# Substitutions in a minibinder against a Mucorales extradiol dioxygenase

The target was extradiol ring-cleavage dioxygenase, class III enzyme, subunit B, from Mucorales.

Target sequence: MTTTRAPVFFVSHGGPNLLEDKEKPGDFYSWFGKYLKNKVKPKAIVIISAHWQGSGKNGVFVDTSETPKLIYDFYNFPQRYYEETWDHQGEPVLAEKVIGLLKKAGINATGQEYGNDHGVWVPLKRAMKSNKDIPIVEVSTFSHEDMPMHTKMGEALAPLR

Starting binder sequence: QSFIDIMRRGYGFIILVGDGGDDDDDDDDEAIIVDYDDDGAPSLSPEDLADVREFIRAVLKRN

All structures described here, and all gains, losses and neutral effects, were computed rather than measured.

## L16K and D29V

With L16K and D29V, predicted affinity fell far below that of the starting design, the first baseline. No reliable binding pose emerged. Binder Leu16, on the first strand, had rested against target Ala6, Phe9, Leu36 and Pro42, whereas the binder's loop residue Asp29 had only grazed target Arg161. A charge in that hydrophobic patch was the likelier cause, although neither substitution was tested alone.

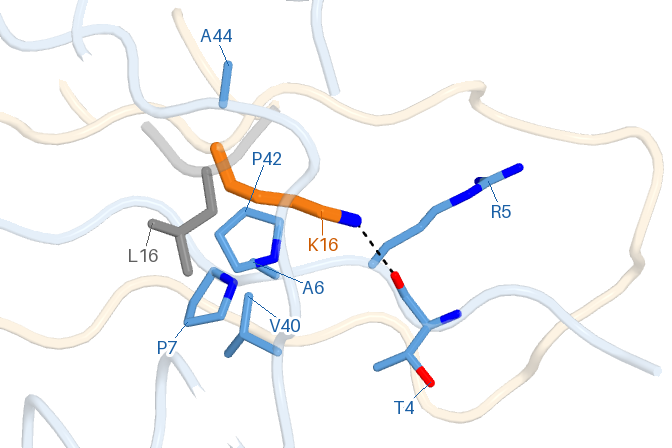
L16K near target Ala6, Val40 and Pro42, with the old side chain gray, the new one orange and target residues blue. In every panel, a dashed line is a polar contact in that particular model; some don't hold up in repeat predictions, and the text doesn't count them.

## F13Y and Y36E

F13Y and Y36E rendered the binder far less potent in predicted binding, and its placement became uncertain. On the binder's first strand, Phe13 had contacted target Val8, Phe10 and Ile48, nonpolar neighbors ill suited to a tyrosine hydroxyl. In a binder loop, Tyr36 had covered target Lys24 and Pro25 with a ring that glutamate lacks. Either change could have been costly.

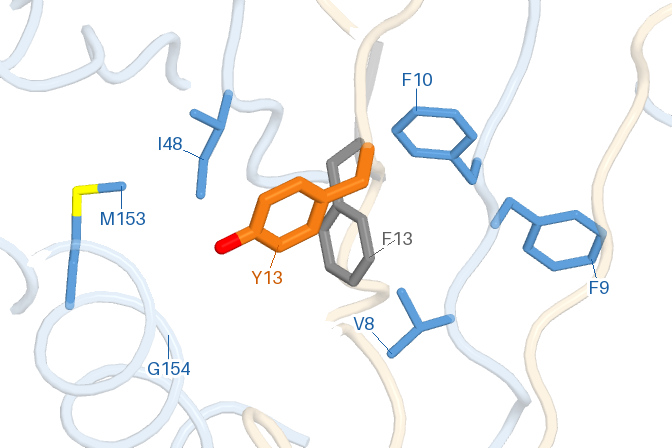
F13Y beside target Val8, Phe10 and Ile48.

## D19P, Y36K, F55W and I56L

One would expect the variant carrying D19P, Y36K, F55W and I56L to bind more weakly than the baseline. In the binder's loops, Pro19 gave up a salt bridge to target Lys43, and Lys36 only skimmed target Ser12, Lys24 and Pro25, which tyrosine had engaged.

On the binder's second helix, Trp55 traded target Gly154 for Met147 and hydrogen-bonded to the His150 backbone, while Leu56 reached target Phe10. These additions apparently failed to offset the losses.

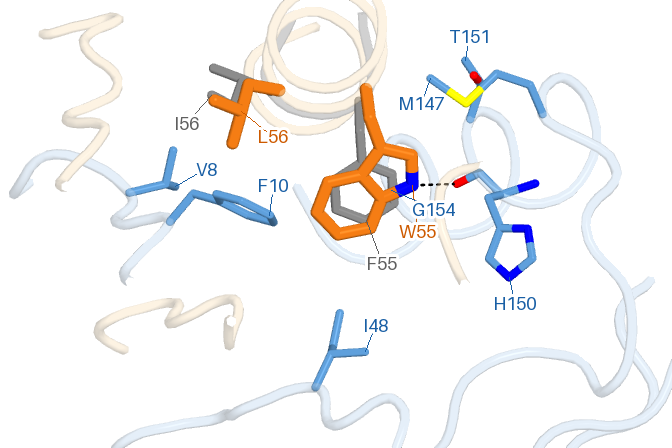
F55W and I56L among target Phe10, Ile48, Met147 and His150.

## I4L and G12Q

The pair I4L and G12Q registered essentially no change in predicted binding. On the binder's first helix, Leu4 left target His150 and gained Gln53 and His144. On its first strand, Gln12 kept the backbone hydrogen bond to target Val11 and added packing against His13 and Ile47. The cost of burying a polar amide may have canceled the benefit. The starting design remained the baseline.

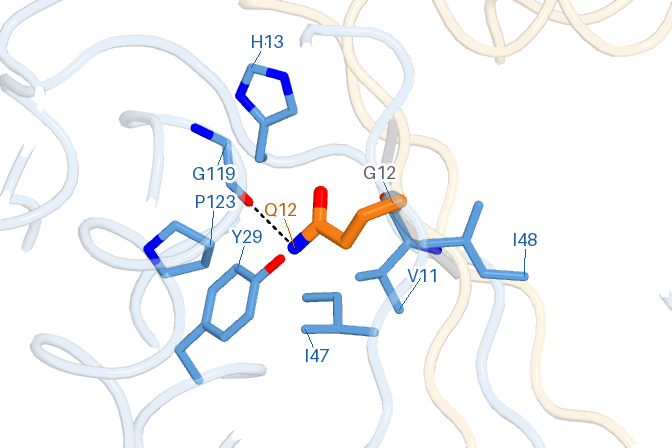
G12Q near target Val11, His13 and Ile47.

## Y11Q, G20L, D29E and I33L

After Y11Q, G20L, D29E and I33L, computed affinity was greatly diminished, and the complex could not be modelled reliably. Binder Tyr11 had lain along target Phe10, Val11 and Ser12, and binder Ile33, on the second strand, had also met Phe10. Binder loop positions 20 and 29 had merely brushed target Arg161, so disturbed strand packing seemed the more plausible explanation.

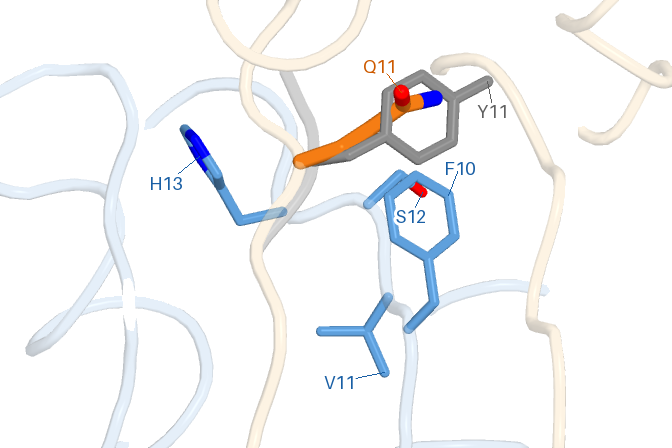
Y11Q alongside target Phe10, Val11 and Ser12.

## F13M, L16H, A31V and F55S

Together, F13M, L16H, A31V and F55S made the design a far weaker predicted binder, with no dependable pose. Binder Ala31, on the second strand, had been marginal, but Phe13 and Phe55 had both pressed against target Ile48. Removing both rings while placing polar histidine in the hydrophobic site of binder Leu16 probably eroded the core of the interface.

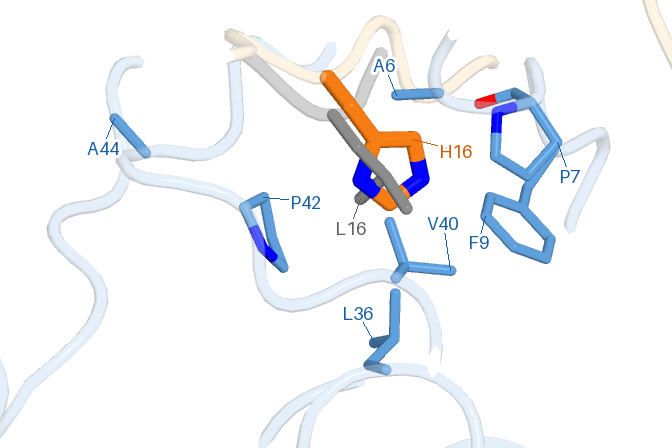
L16H among target Ala6, Phe9, Leu36 and Pro42.

## G12V and D37G

The G12V and D37G variant was expected to bind more tightly than the baseline. Binder Val12 preserved the backbone bond to target Val11 and nestled against His13, Ile47, Ser49 and Gly119, although binder Met7 lost its contact with Ser49. Valine suits a strand and plausibly filled space that glycine had left empty.

Binder loop position 37 made no lasting target contact before or after, but an indirect contribution could not be excluded. Both substitutions were carried forward.

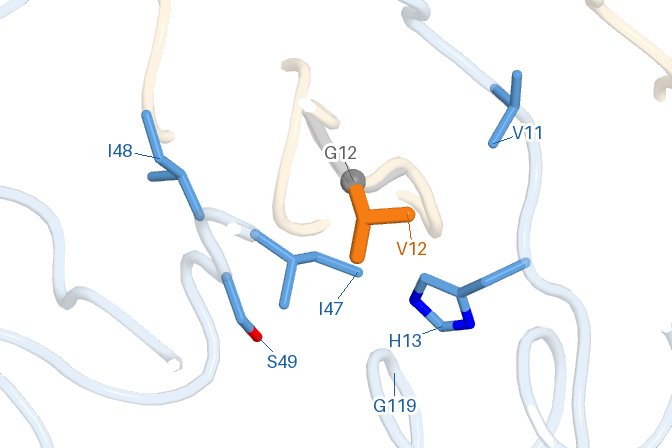
G12V among target His13, Ile47, Ser49 and Gly119.

## I32V and L60H

For I32V and L60H, the prediction was no appreciable change from the new baseline. Binder Val32, on the second strand, retained isoleucine's packing against target Pro7 and Phe9 and its backbone bonds to Val8 and Phe10. Binder His60, on the second helix, touched target Val8 and Arg161 as leucine had. Neither substitution was kept.

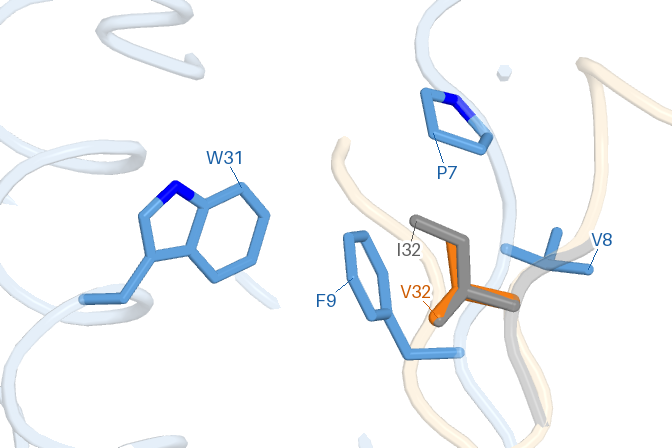
I32V beside target Pro7, Val8 and Phe9.

## Y11K, L16E, Y36N and L60F

Predicted affinity dropped steeply with Y11K, L16E, Y36N and L60F, and no trustworthy pose was found. The binder lost the rings that had lain against target Phe10 through Ser12 and against Pro25 and Phe28, and gained bulk at position 60. Like lysine earlier, glutamate at binder position 16 would have brought a charge to the nonpolar patch around target Phe9 and Leu36, one of several possible causes.

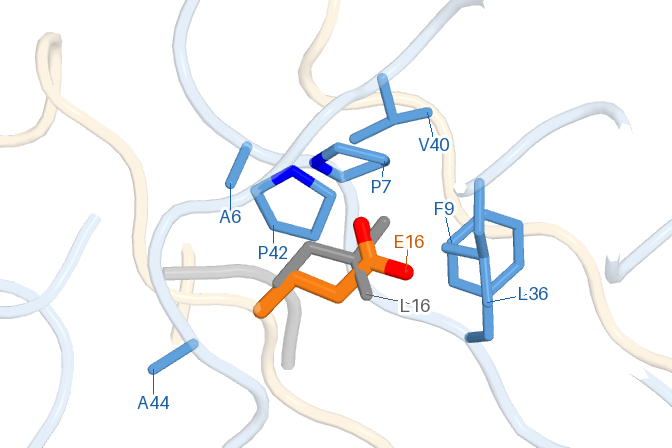
L16E near target Phe9, Leu36, Val40 and Pro42.

## I15L, L16Y, V17A and D35N

I15L, L16Y, V17A and D35N left the binder less potent in modelled binding. The pose shifted: binder Leu15 took over the patch around target Phe9 and Leu36 from position 16, while Tyr16 inherited Val17's backbone bonds to target Lys43 and Ala44. Binder Ala17 was left with little contact, and loop residue Asn35 stayed peripheral. The strand appeared to have slipped by a residue, perhaps because the patch accommodated leucine better than tyrosine.

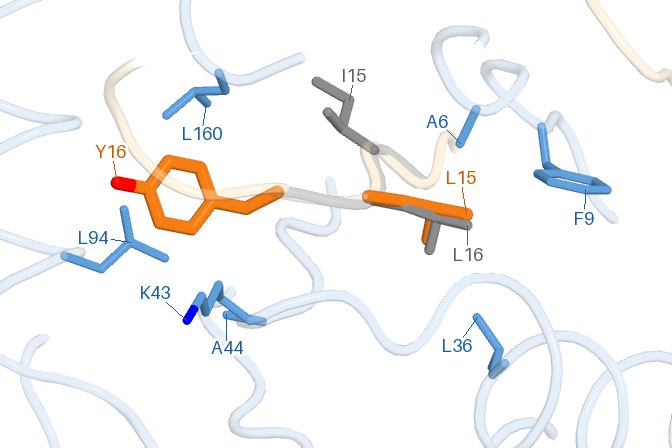
L16Y and I15L with target Phe9, Leu36, Lys43 and Ala44.

## I14L and D19E

One would expect the I14L and D19E variant to bind about as tightly as the baseline. Binder Leu14, on the first strand, kept target Phe32 and Ile47 as neighbors and added packing against Phe9 and Ile45. Binder Glu19 formed a salt bridge with target Lys43, while binder Leu16 lost target Val40. The contacts did not explain the absence of a gain, and the baseline stood.

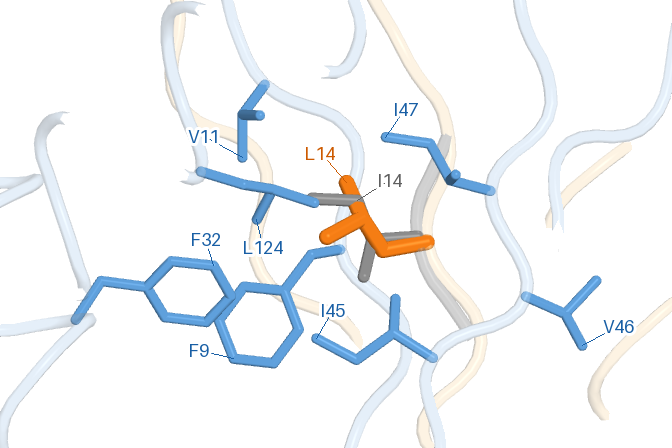
I14L among target Phe9, Phe32, Ile45 and Ile47.

## I4L and E54R

I4L with E54R marked a predicted improvement on the baseline. Binder Leu4 exchanged target Thr141 and His150 for Ala50, Gln53 and Glu145, and the binder backbone at positions 4 and 5 hydrogen-bonded to Glu145. Binder Arg54, on the second helix, leaned on target Met147 as glutamate had.

I4L had earlier been part of a neutral pair, so the gain may have depended on its context or on the charge reversal at position 54. Both substitutions joined the baseline.

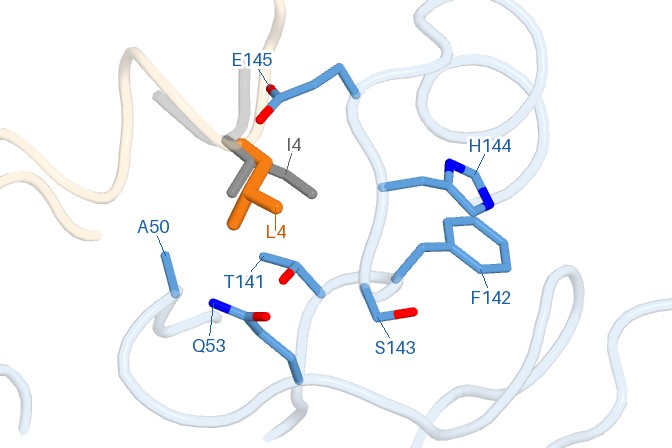
I4L near target Ala50, Gln53, His144 and Glu145.

## F3A, V12F, D27N and E30F

With F3A, V12F, D27N and E30F, computed affinity sank far below the baseline, leaving the pose unresolved. Alanine removed the first-helix ring that had contacted target Met147 and His150. Phenylalanine at binder position 12 may have been too large for the space beside target Ile47 and Gly119. In the binder's acidic loop, Glu30 had touched target Pro7, whereas Asp27 had lacked a stable partner.

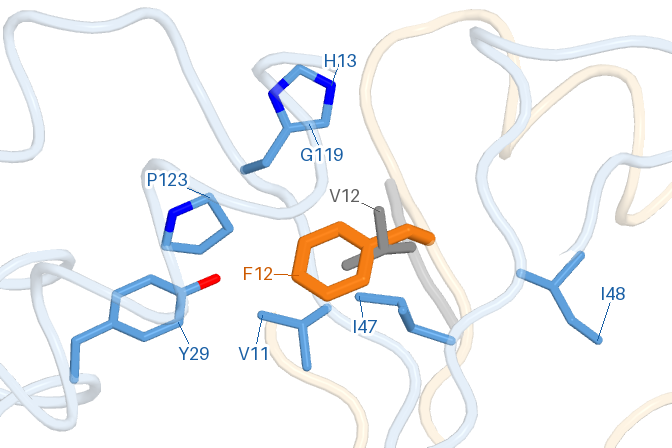
V12F near target His13, Ile47 and Gly119.

## D5E, V12Q, G18N and I32A

D5E, V12Q, G18N and I32A rendered predicted binding far weaker. Binder Gln12 hydrogen-bonded to the backbone of target Gly119 but lost valine's packing against Ser49 and Gly119, consistent with a site that prefers a compact nonpolar group. Binder Asn18, just beyond the first strand, lost glycine's backbone bond to target Leu160. Binder Ala32 released target Pro7, while binder Glu5 kept its backbone bond to target Glu145. The individual costs could not be separated.

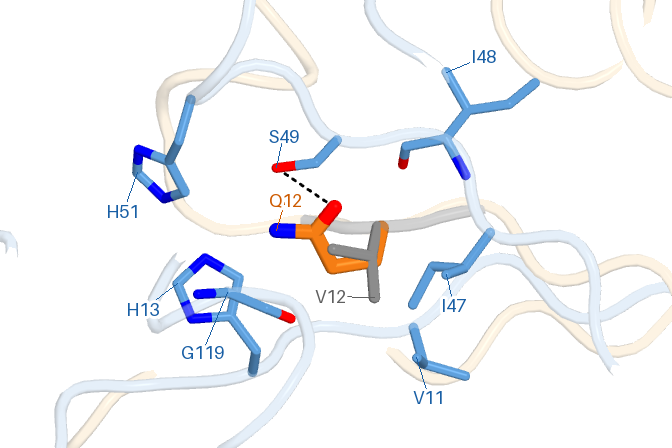
V12Q among target His13, Ile47, Ser49 and Gly119.

## F3A and Y11I

The F3A and Y11I variant was expected to bind far more weakly than the baseline, and it yielded no convincing pose. Binder Ala3 was probably too short to reach target Met147 and His150. Binder Ile11, though hydrophobic and suited to a strand, lacked the flat ring that had spanned target Phe10, Val11 and Ser12. At least one of these aromatic residues seemed important.

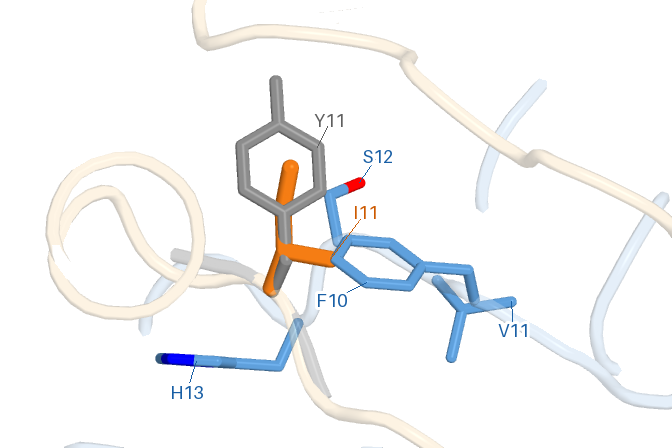
Y11I alongside target Phe10, Val11 and Ser12.

## R8K, G21A, I32K and Y36F

The set R8K, G21A, I32K and Y36F came out as an improvement in predicted binding. Binder Phe36 kept its backbone bond to target Ser12 and its packing against Pro25 and Phe28, leaving Lys24 to settle against Ser12 and Tyr29. Losing the hydroxyl may have suited this aromatic neighborhood.

Binder Lys32 lost target Pro7 but preserved its backbone pairing and its contact with Phe9. Binder Lys8, on the first helix, and Ala21, in a loop, hardly met the target. No substitution could be credited alone, and all four were carried forward.

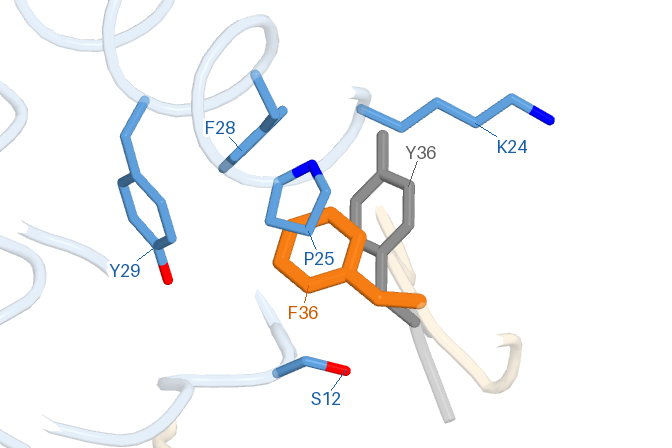
Y36F among target Ser12, Pro25, Phe28 and Tyr29.

## A21V, L44P, L60D and R62E

Predicted affinity was roughly retained with A21V, L44P, L60D and R62E. Binder Val21 gained a backbone bond to target Thr4 and packing against Val40. Binder Asp60 formed salt bridges with target Arg5 and Arg161, binder Glu62 also paired with Arg5, and the binder's loop residue Pro44 made no steady contact. However, binder Glu30 and Phe36 lost backbone bonds to target Val8 and Ser12, possibly offsetting the gains. The variant was not adopted.

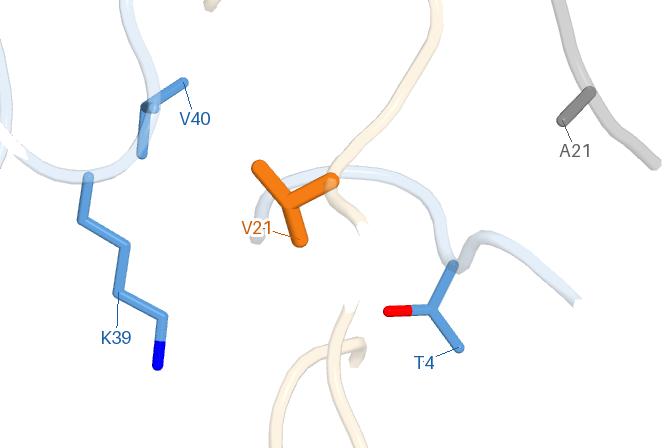
A21V near target Thr4, Lys39 and Val40, with the old binder laid onto the new pose.

## D5Q and V34I

D5Q and V34I made the binder neither more nor less potent in predicted binding. Binder Gln5, on the first helix, packed against target Glu145 and hydrogen-bonded to it, replacing a backbone bond. Binder Ile34, on the second strand, reproduced valine's backbone bonds and its contacts with target Val11 and Phe28, so the extra carbon found no new partner. The baseline was unchanged.

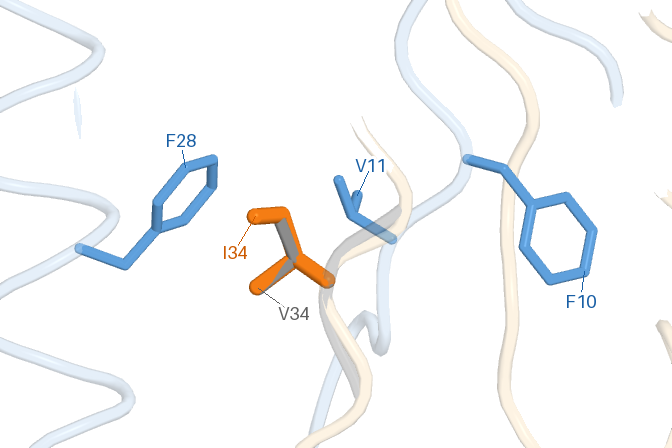
V34I beside target Phe10, Val11 and Phe28.

## The final design

The best design carried I4L, R8K, G12V, G21A, I32K, Y36F, D37G and E54R. It was predicted to bind far better than the start, with a confidently modelled interface.

Final binder sequence: QSFLDIMKRGYVFIILVGDGADDDDDDDDEAKIVDFGDDGAPSLSPEDLADVRRFIRAVLKRN

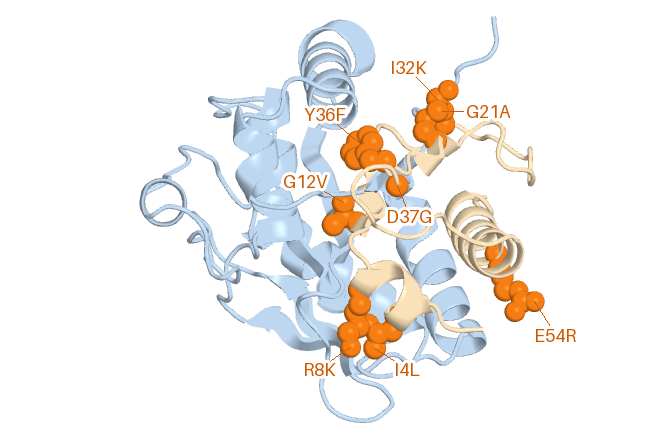
The whole final complex, with the target pale blue, the binder pale orange and side chains that differ from the start as orange spheres.

## What the predictions favored

The predictions favored a binder that paired its strands with the target's backbone, through binder residues 10 to 18 and 30 to 34, and covered the adjoining hydrophobic surfaces. Because substitutions always came in groups, the preferences at single positions remained inferences.

On the binder's first strand, the favored pattern was aromatic Tyr11 and Phe13 near target Phe10, compact Val12 near target Ile47, and aliphatic residues at 14 to 17, notably Leu16 against target Phe9 and Leu36. Gly18 followed them. Binder position 36 did best with a ring beside target Pro25 and Phe28. On the binder's helices, Phe3 and Phe55 covered target His150, and Leu4 sat beside target Glu145. Binder positions 32 and 60 were more permissive and tolerated charge.

The changes to avoid were charged, polar or bulky residues at binder position 16, larger replacements for Val12, loss of the aromatic anchors, and disruption of the strand pairing. Extra salt bridges at the rim brought no clear predicted gain.